A minibinder against bacterial ribosomal protein uL22

The starting design was a 91-residue minibinder that laid its first two helices against a largely helical face of uL22, a protein of the bacterial large ribosomal subunit.

Target sequence: MIAKAVGKYIKGSPQKMRIVVNAIRGKNVNEALAILGTSPKAYAKRVEKVLKSAIANAENKNEAIDVDTLYVSKAFVDKGPMLKRIRPAAMGRAVRILKRYSHITIELDVKE

Starting sequence: SSVIEDLAAIVKELQENADDNDEAVIDFILFLFQVLAEGWDAEEAGDLDRAERLDALIRRSIERLRALPDPYSSAAPREVLDQGQAEFRQQ

The two are predicted to dock like this:
Amino acid sequence: MIAKAVGKYIKGSPQKMRIVVNAIRGKNVNEALAILGTSPKAYAKRVEKVLKSAIANAENKNEAIDVDTLYVSKAFVDKGPMLKRIRPAAMGRAVRILKRYSHITIELDVKE
Amino acid sequence: SSVIEDLAAIVKELQENADDNDEAVIDFILFLFQVLAEGWDAEEAGDLDRAERLDALIRRSIERLRALPDPYSSAAPREVLDQGQAEFRQQ
Repeated sequence: MIAKAVGKYIKGSPQKMRIVVNAIRGKNVNEALAILGTSPKAYAKRVEKVLKSAIANAENKNEAIDVDTLYVSKAFVDKGPMLKRIRPAAMGRAVRILKRYSHITIELDVKE
Repeated sequence: SSVIEDLAAIVKELQENADDNDEAVIDFILFLFQVLAEGWDAEEAGDLDRAERLDALIRRSIERLRALPDPYSSAAPREVLDQGQAEFRQQ
């Protein structure tokens, strides 16, 4: 492991988040970024943020590192809290909205 | 074209023409990614027949959506998703 980033309390269902994260596991970081560009914006944007943080962490550890040699060696999603929110709705009623959160971990390594 | 290029094209089309917050649209796109990832796992394991069947499922699902008269409504992606999920369980 060269570098790691953790995104905690990321809005989104862990089950749905895993679909996106599983698609980038094992990919070179440039391929992973391209794959994220073809997923729903809400999920892609959040996973991309964690991936870019991991890349930045790699560059901070070794300023001479060639980013093009980095690949996603581990990627997984942990279940975060589930929060209930109350929102105003039409006709004076309120609805309960369920908000699900995830914790995303991305580890990077260098391919031989 | 490769299956990932076909997927990228339908995702762009849906994001330009459908509601970004439509859960049926989101779930349909996520389904295609789920099948794509499973196909890569099958290819890595050497099960090339299964990888080919999963690629075909992606392409069929895209074709089915485009063949419907109102493909950017919630009903169309939901219908294609339900059918695709049933077929995926058979793979």

Every structure and binding outcome here came from computation, not from experiment.

On the binder's first helix, A8 and V11 rested against target T38, while Q15 reached target K41. Binder D20, in the connecting loop, formed a salt bridge with that same lysine. On the second helix, E23 and D27 paired with target K16, and binder I26, I29 and L30 gathered around target P40. Farther along, binder F33 met target I35, T38 and S39, binder A37 met target A23, and binder W40 lay against target K27 and I35. Each trial made a swap in the working design, meaning the best design so far, and only improvements were carried forward.

Trial 1 made the swap Q15E in the binder's first helix, and the predicted effect was strongly negative. The glutamine had leaned on target K41 and hydrogen-bonded to its backbone, whereas the variant could not be placed reliably. An acid beside a lysine can look attractive, but glutamate lacks the hydrogen-bond donor of glutamine, which may have mattered more here.

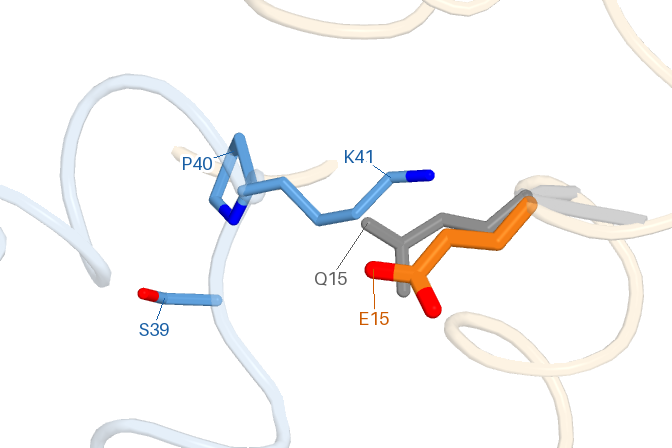
Q15E overlaid on the earlier pose, with the old side chain in gray, the new one in orange, and target S39, P40 and K41 in blue. The close-ups each come from a single predicted structure, whose polar contacts are dashed; the text goes by what most predictions agree on, which may be fewer bonds.

Trial 2, A37T in the second helix, was predicted to be advantageous. Threonine kept the alanine's contact with target A23, and its extra bulk may have fitted that spot more closely. Elsewhere, binder Q15 gained a hydrogen bond to the backbone of target S39, while binder W40 lost touch with target I35. A37T entered the working design.

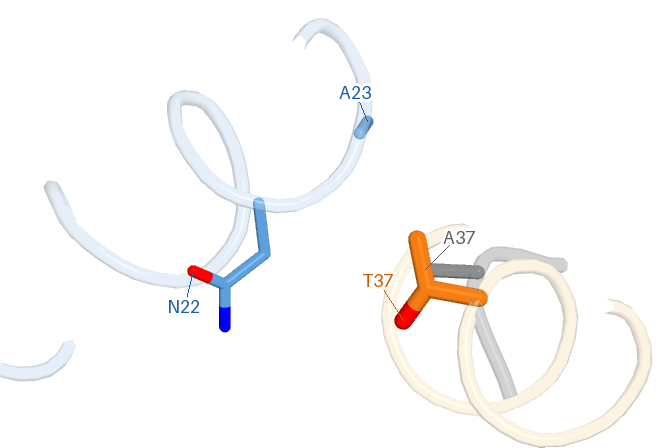
A37T beside target N22 and A23.

In trial 3, W40S sharply decreased predicted affinity. The tryptophan, on the second helix, had been covering target A23 and K27, and with serine no dependable binding arrangement emerged. A small polar side chain probably could not replace the broad surface of the indole ring.

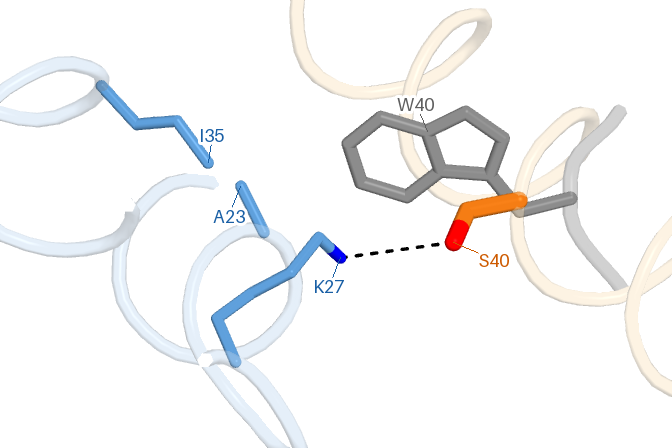
W40S with target A23, K27 and I35.

Trial 4 introduced Q34F, also in the second helix, and it was predicted to be tolerated, with essentially no change. Both side chains only grazed target I19, so the ring apparently found little to bury. The hydrogen bond from binder Q15 to target S39 was lost, and the working design kept Q34.

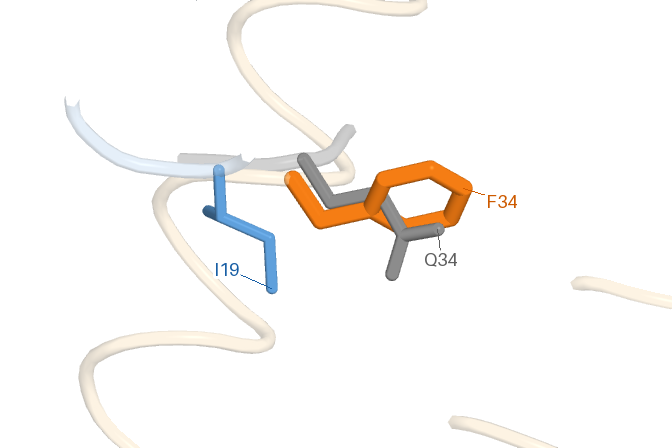
Q34F near target I19.

With I4F in trial 5, the design was predicted to bind much better. Isoleucine, near the beginning of the first helix, had scarcely reached target I35, but phenylalanine settled against it. The longer nonpolar side chain plausibly closed a gap. The gain came even though binder F33 lost contact with target A23 and I35, and binder Q15 lost its hydrogen bond to target S39. The working design became I4F/A37T.

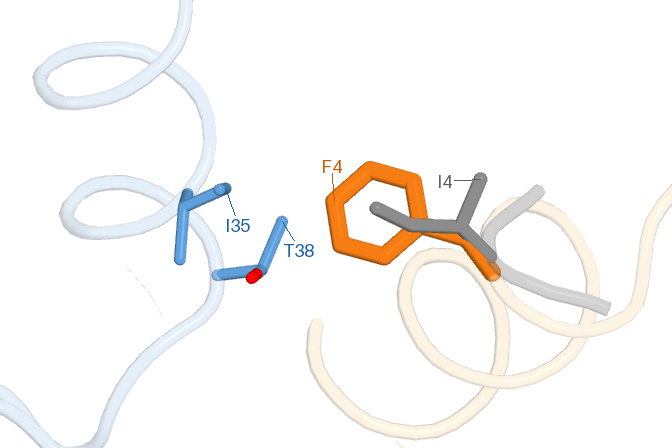
I4F alongside target I35 and T38.

Trial 6 tested D27A in the second helix, which was predicted to be severely damaging. The aspartate had formed a salt bridge with target K16, and the alanine variant had no well-defined position on the target. This suggested that binder E23, which had also paired with that lysine at the start, was not enough alone.

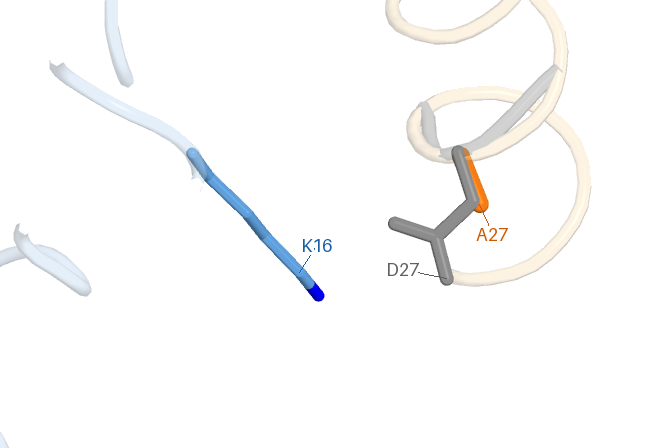
D27A and target K16, with the variant superimposed on the earlier pose.

D27Y followed in trial 7, with a large negative predicted effect. Tyrosine still lay against target K16, but the salt bridge was gone. An aromatic ring can cover the carbon chain of a lysine, yet this position seemed to depend on charge pairing more than on simple contact.

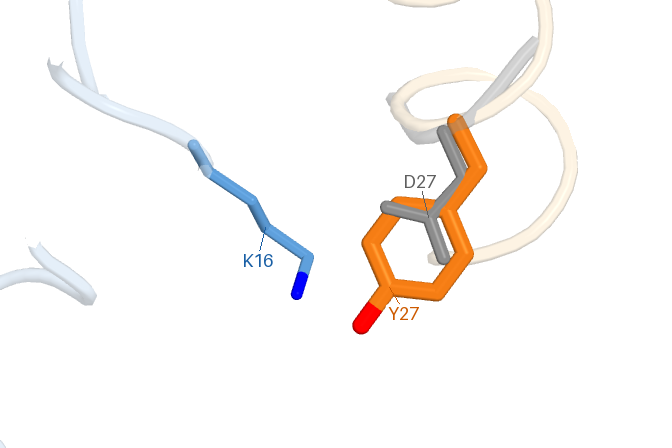
D27Y next to target K16.

The L30Y variant of trial 8 was predicted to bind far worse. From the second helix, the leucine had nestled among target K16, I19 and P40, bridging a helix and a loop. No trustworthy placement was found with tyrosine, whose rigid ring and hydroxyl may have been too large or too polar for that space.

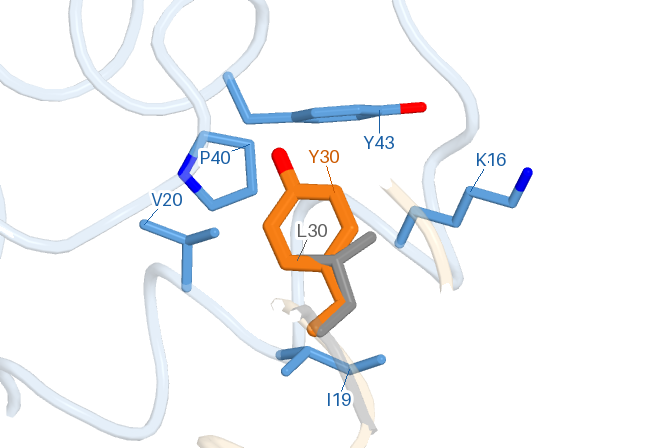
L30Y overlaid on the earlier pose among target K16, I19, V20, P40 and Y43.

Trial 9 made the swap L30A, and predicted affinity decreased steeply. This variant also lacked a convincing fit to the target. Alanine is nonpolar and suits a helix, so the likely problem was reach: a methyl group could hardly span target K16, I19 and P40 as leucine had.

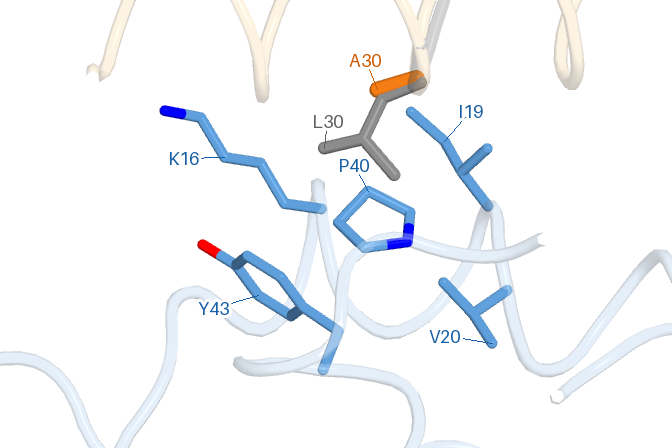
L30A overlaid on the earlier pose, with target K16, I19, V20, P40 and Y43.

In trial 10, L30E was predicted to be highly damaging. The binder adopted a different pose, in which the glutamate touched target L83, formed a salt bridge with target R85 and hydrogen-bonded to target Y101. Burying a charge in the leucine's old site was probably costly, and the appealing contacts elsewhere did not compensate.

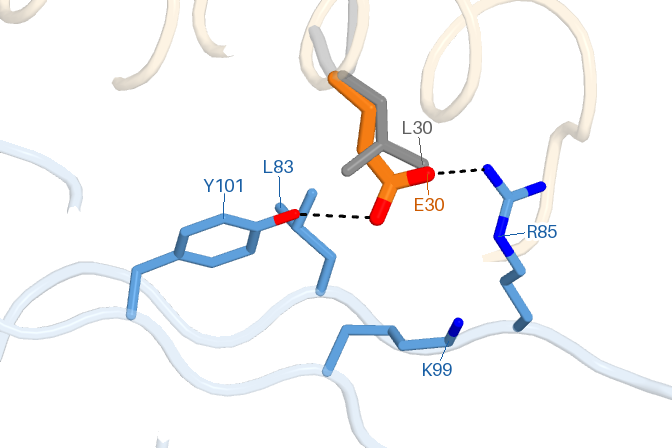
L30E with target L83, R85, K99 and Y101, the earlier binder superimposed on the variant's pose.

Trial 11 returned to the first helix with F4Y, and the predicted effect was markedly negative. The pose shifted, and where phenylalanine had rested on target I35, tyrosine met target K8. The two side chains differ only by a hydroxyl, which suggested that a polar tip was poorly accommodated at the original nonpolar contact.

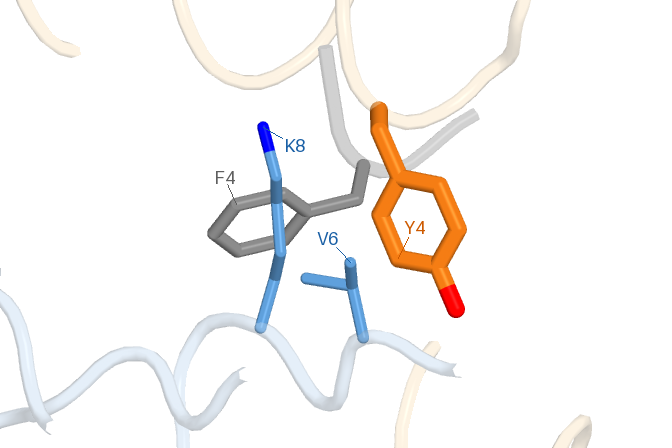
F4Y with target V6 and K8, the earlier binder superimposed on the variant's pose.

Trial 12, F4K, greatly decreased predicted affinity. The lysine gave up the contact with target I35 and merely brushed target E31, forming no salt bridge. Binder Q15 regained its hydrogen bond to target S39, but this apparently could not offset the loss of the hydrophobic ring. F4 stayed in the working design.

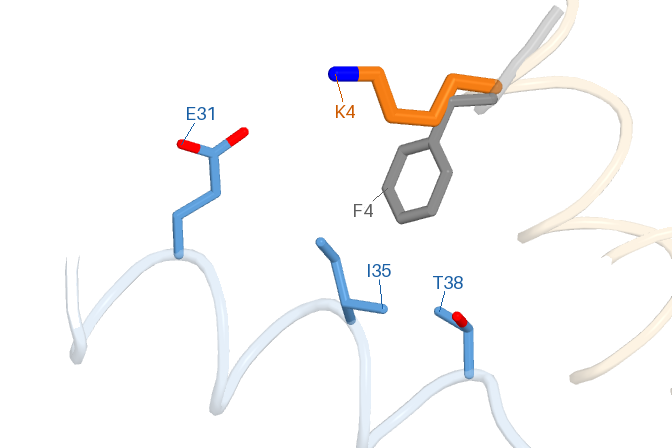
F4K near target E31, I35 and T38.

Trial 13 placed W40E in the second helix, and the variant was predicted to bind much worse. In the working design, the tryptophan now lay across target K27 and I35, whereas the glutamate variant's placement was uncertain. Any attraction to the nearby lysine seemed a poor exchange for a large, mostly nonpolar surface.

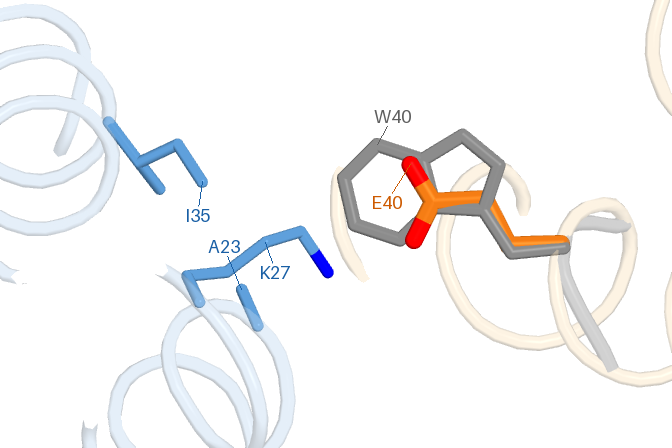
W40E overlaid on the earlier pose beside target A23, K27 and I35.

For W40Y in trial 14, the predicted effect was strongly negative. Tyrosine held on to target K27 but not target I35, which binder F33 contacted instead. Together with the serine and glutamate results, this implied that the position needed the full breadth of tryptophan's fused rings, and that being aromatic was insufficient.

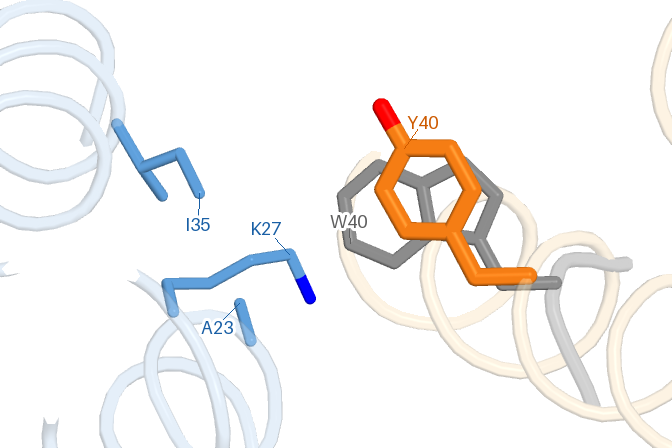
W40Y shown with target A23, K27 and I35.

Trial 15, I26L in the second helix, was predicted to be very damaging. Isoleucine had been pressing against target P40 and Y43, while leucine only skimmed the proline. Binder V11 also lost its contact with target T38. These isomers differ in where they branch, so the fit against this target loop probably depended on shape as well as hydrophobicity.

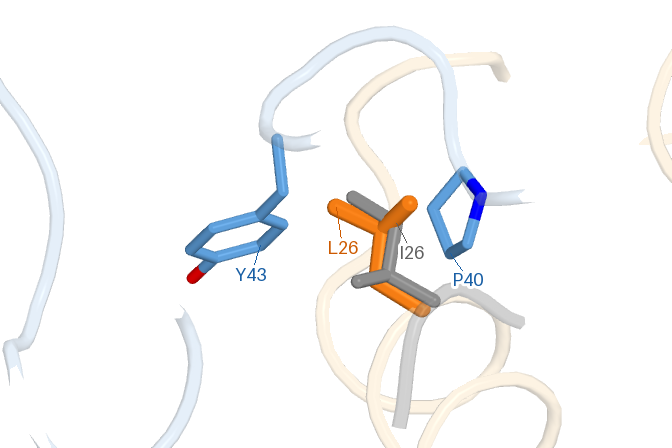
I26L beside target P40 and Y43.

With D27G in trial 16, predicted affinity decreased substantially. Glycine removed the salt bridge to target K16, and the binder could not be positioned with any certainty. Its flexibility may also have weakened the helix, but loss of the negative charge was the feature it shared with the alanine and tyrosine swaps.

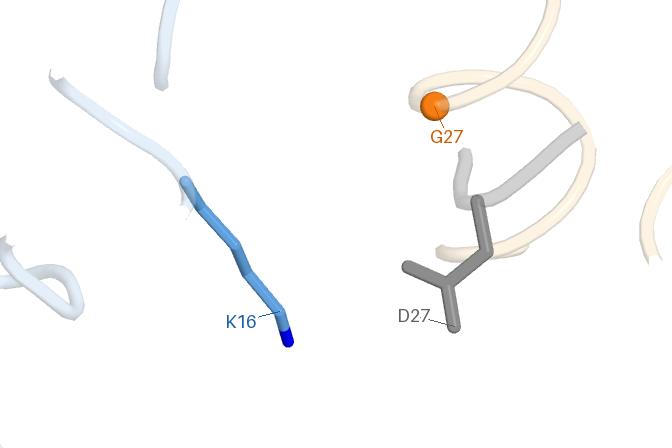
D27G shown with target K16.

Trial 17 tested L30D, and the design was predicted to bind far worse. No reliable arrangement replaced the leucine's contacts with target K16, I19 and P40. Aspartate is both short and charged, so it likely combined the drawbacks of alanine and glutamate. The working design remained I4F/A37T.

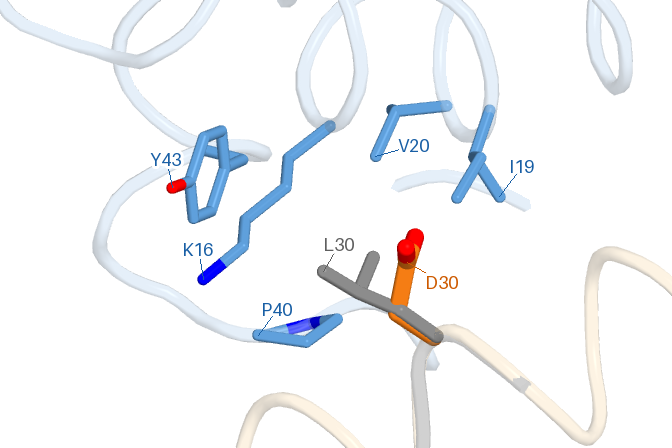
L30D overlaid on the earlier pose among target K16, I19, V20, P40 and Y43.

Trial 18 made the swap F33L in the second helix, and the predicted effect was positive. Phenylalanine had been resting on target T38 and S39, whereas leucine engaged the target helix at I19, V20 and A23. The binder's first helix adjusted too: F4 added target A34, binder L7 replaced binder A8 against target T38, and binder Q15 hydrogen-bonded to the backbone of target S39. A smaller hydrophobic side chain may have let both helices seat more comfortably. F33L was carried forward.

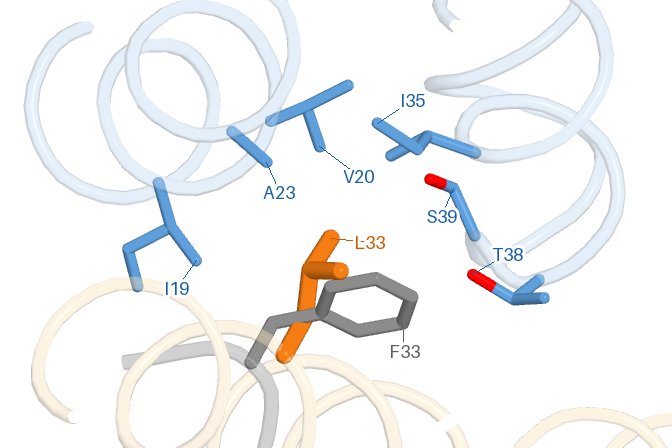
F33L with target I19, V20, A23, I35, T38 and S39.

The best design overall was I4F/F33L/A37T. It was predicted to bind far better than the starting design, and its interface was modelled with confidence.

Final sequence: SSVFEDLAAIVKELQENADDNDEAVIDFILFLLQVLTEGWDAEEAGDLDRAERLDALIRRSIERLRALPDPYSSAAPREVLDQGQAEFRQQ

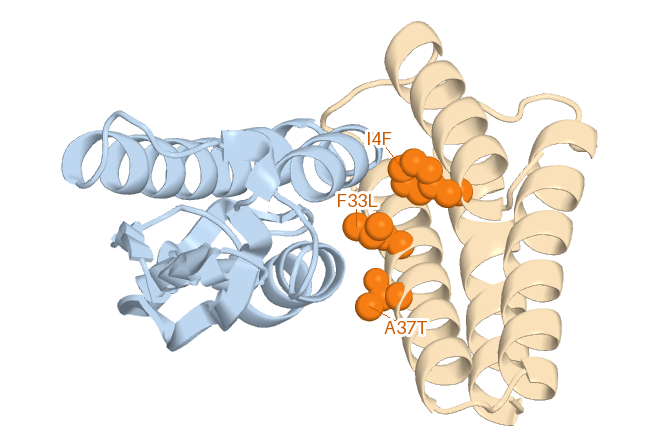
The whole final complex, with the target in pale blue, the binder in pale orange and the side chains of I4F/F33L/A37T as orange spheres.

For this face of uL22, the predictions favored closely fitted hydrophobic side chains flanked by polar partners. On the binder, that meant phenylalanine at position 4 against target A34, I35 and T38, isoleucine at 26 against target P40, and leucine at 30 among target K16, I19 and P40. Farther along the binder, they favored leucine at 33 against target I19, V20 and A23, threonine at 37 beside target N22 and A23, and tryptophan at 40 across target K27 and I35.

The preferred polar partners were binder D27, pairing with target K16, and binder Q15, offering a neutral amide to the backbone of the target loop. Binder D20 and E23 also formed salt bridges, with target K41 and K16 respectively, though neither was varied. The predictions argued against placing charge at binder positions 4, 15, 30 or 40, removing it from 27, or shrinking 30 or 40. They also gave little reason to assume that a similar side chain would do, since F4Y, I26L and W40Y each brought a large loss in predicted affinity.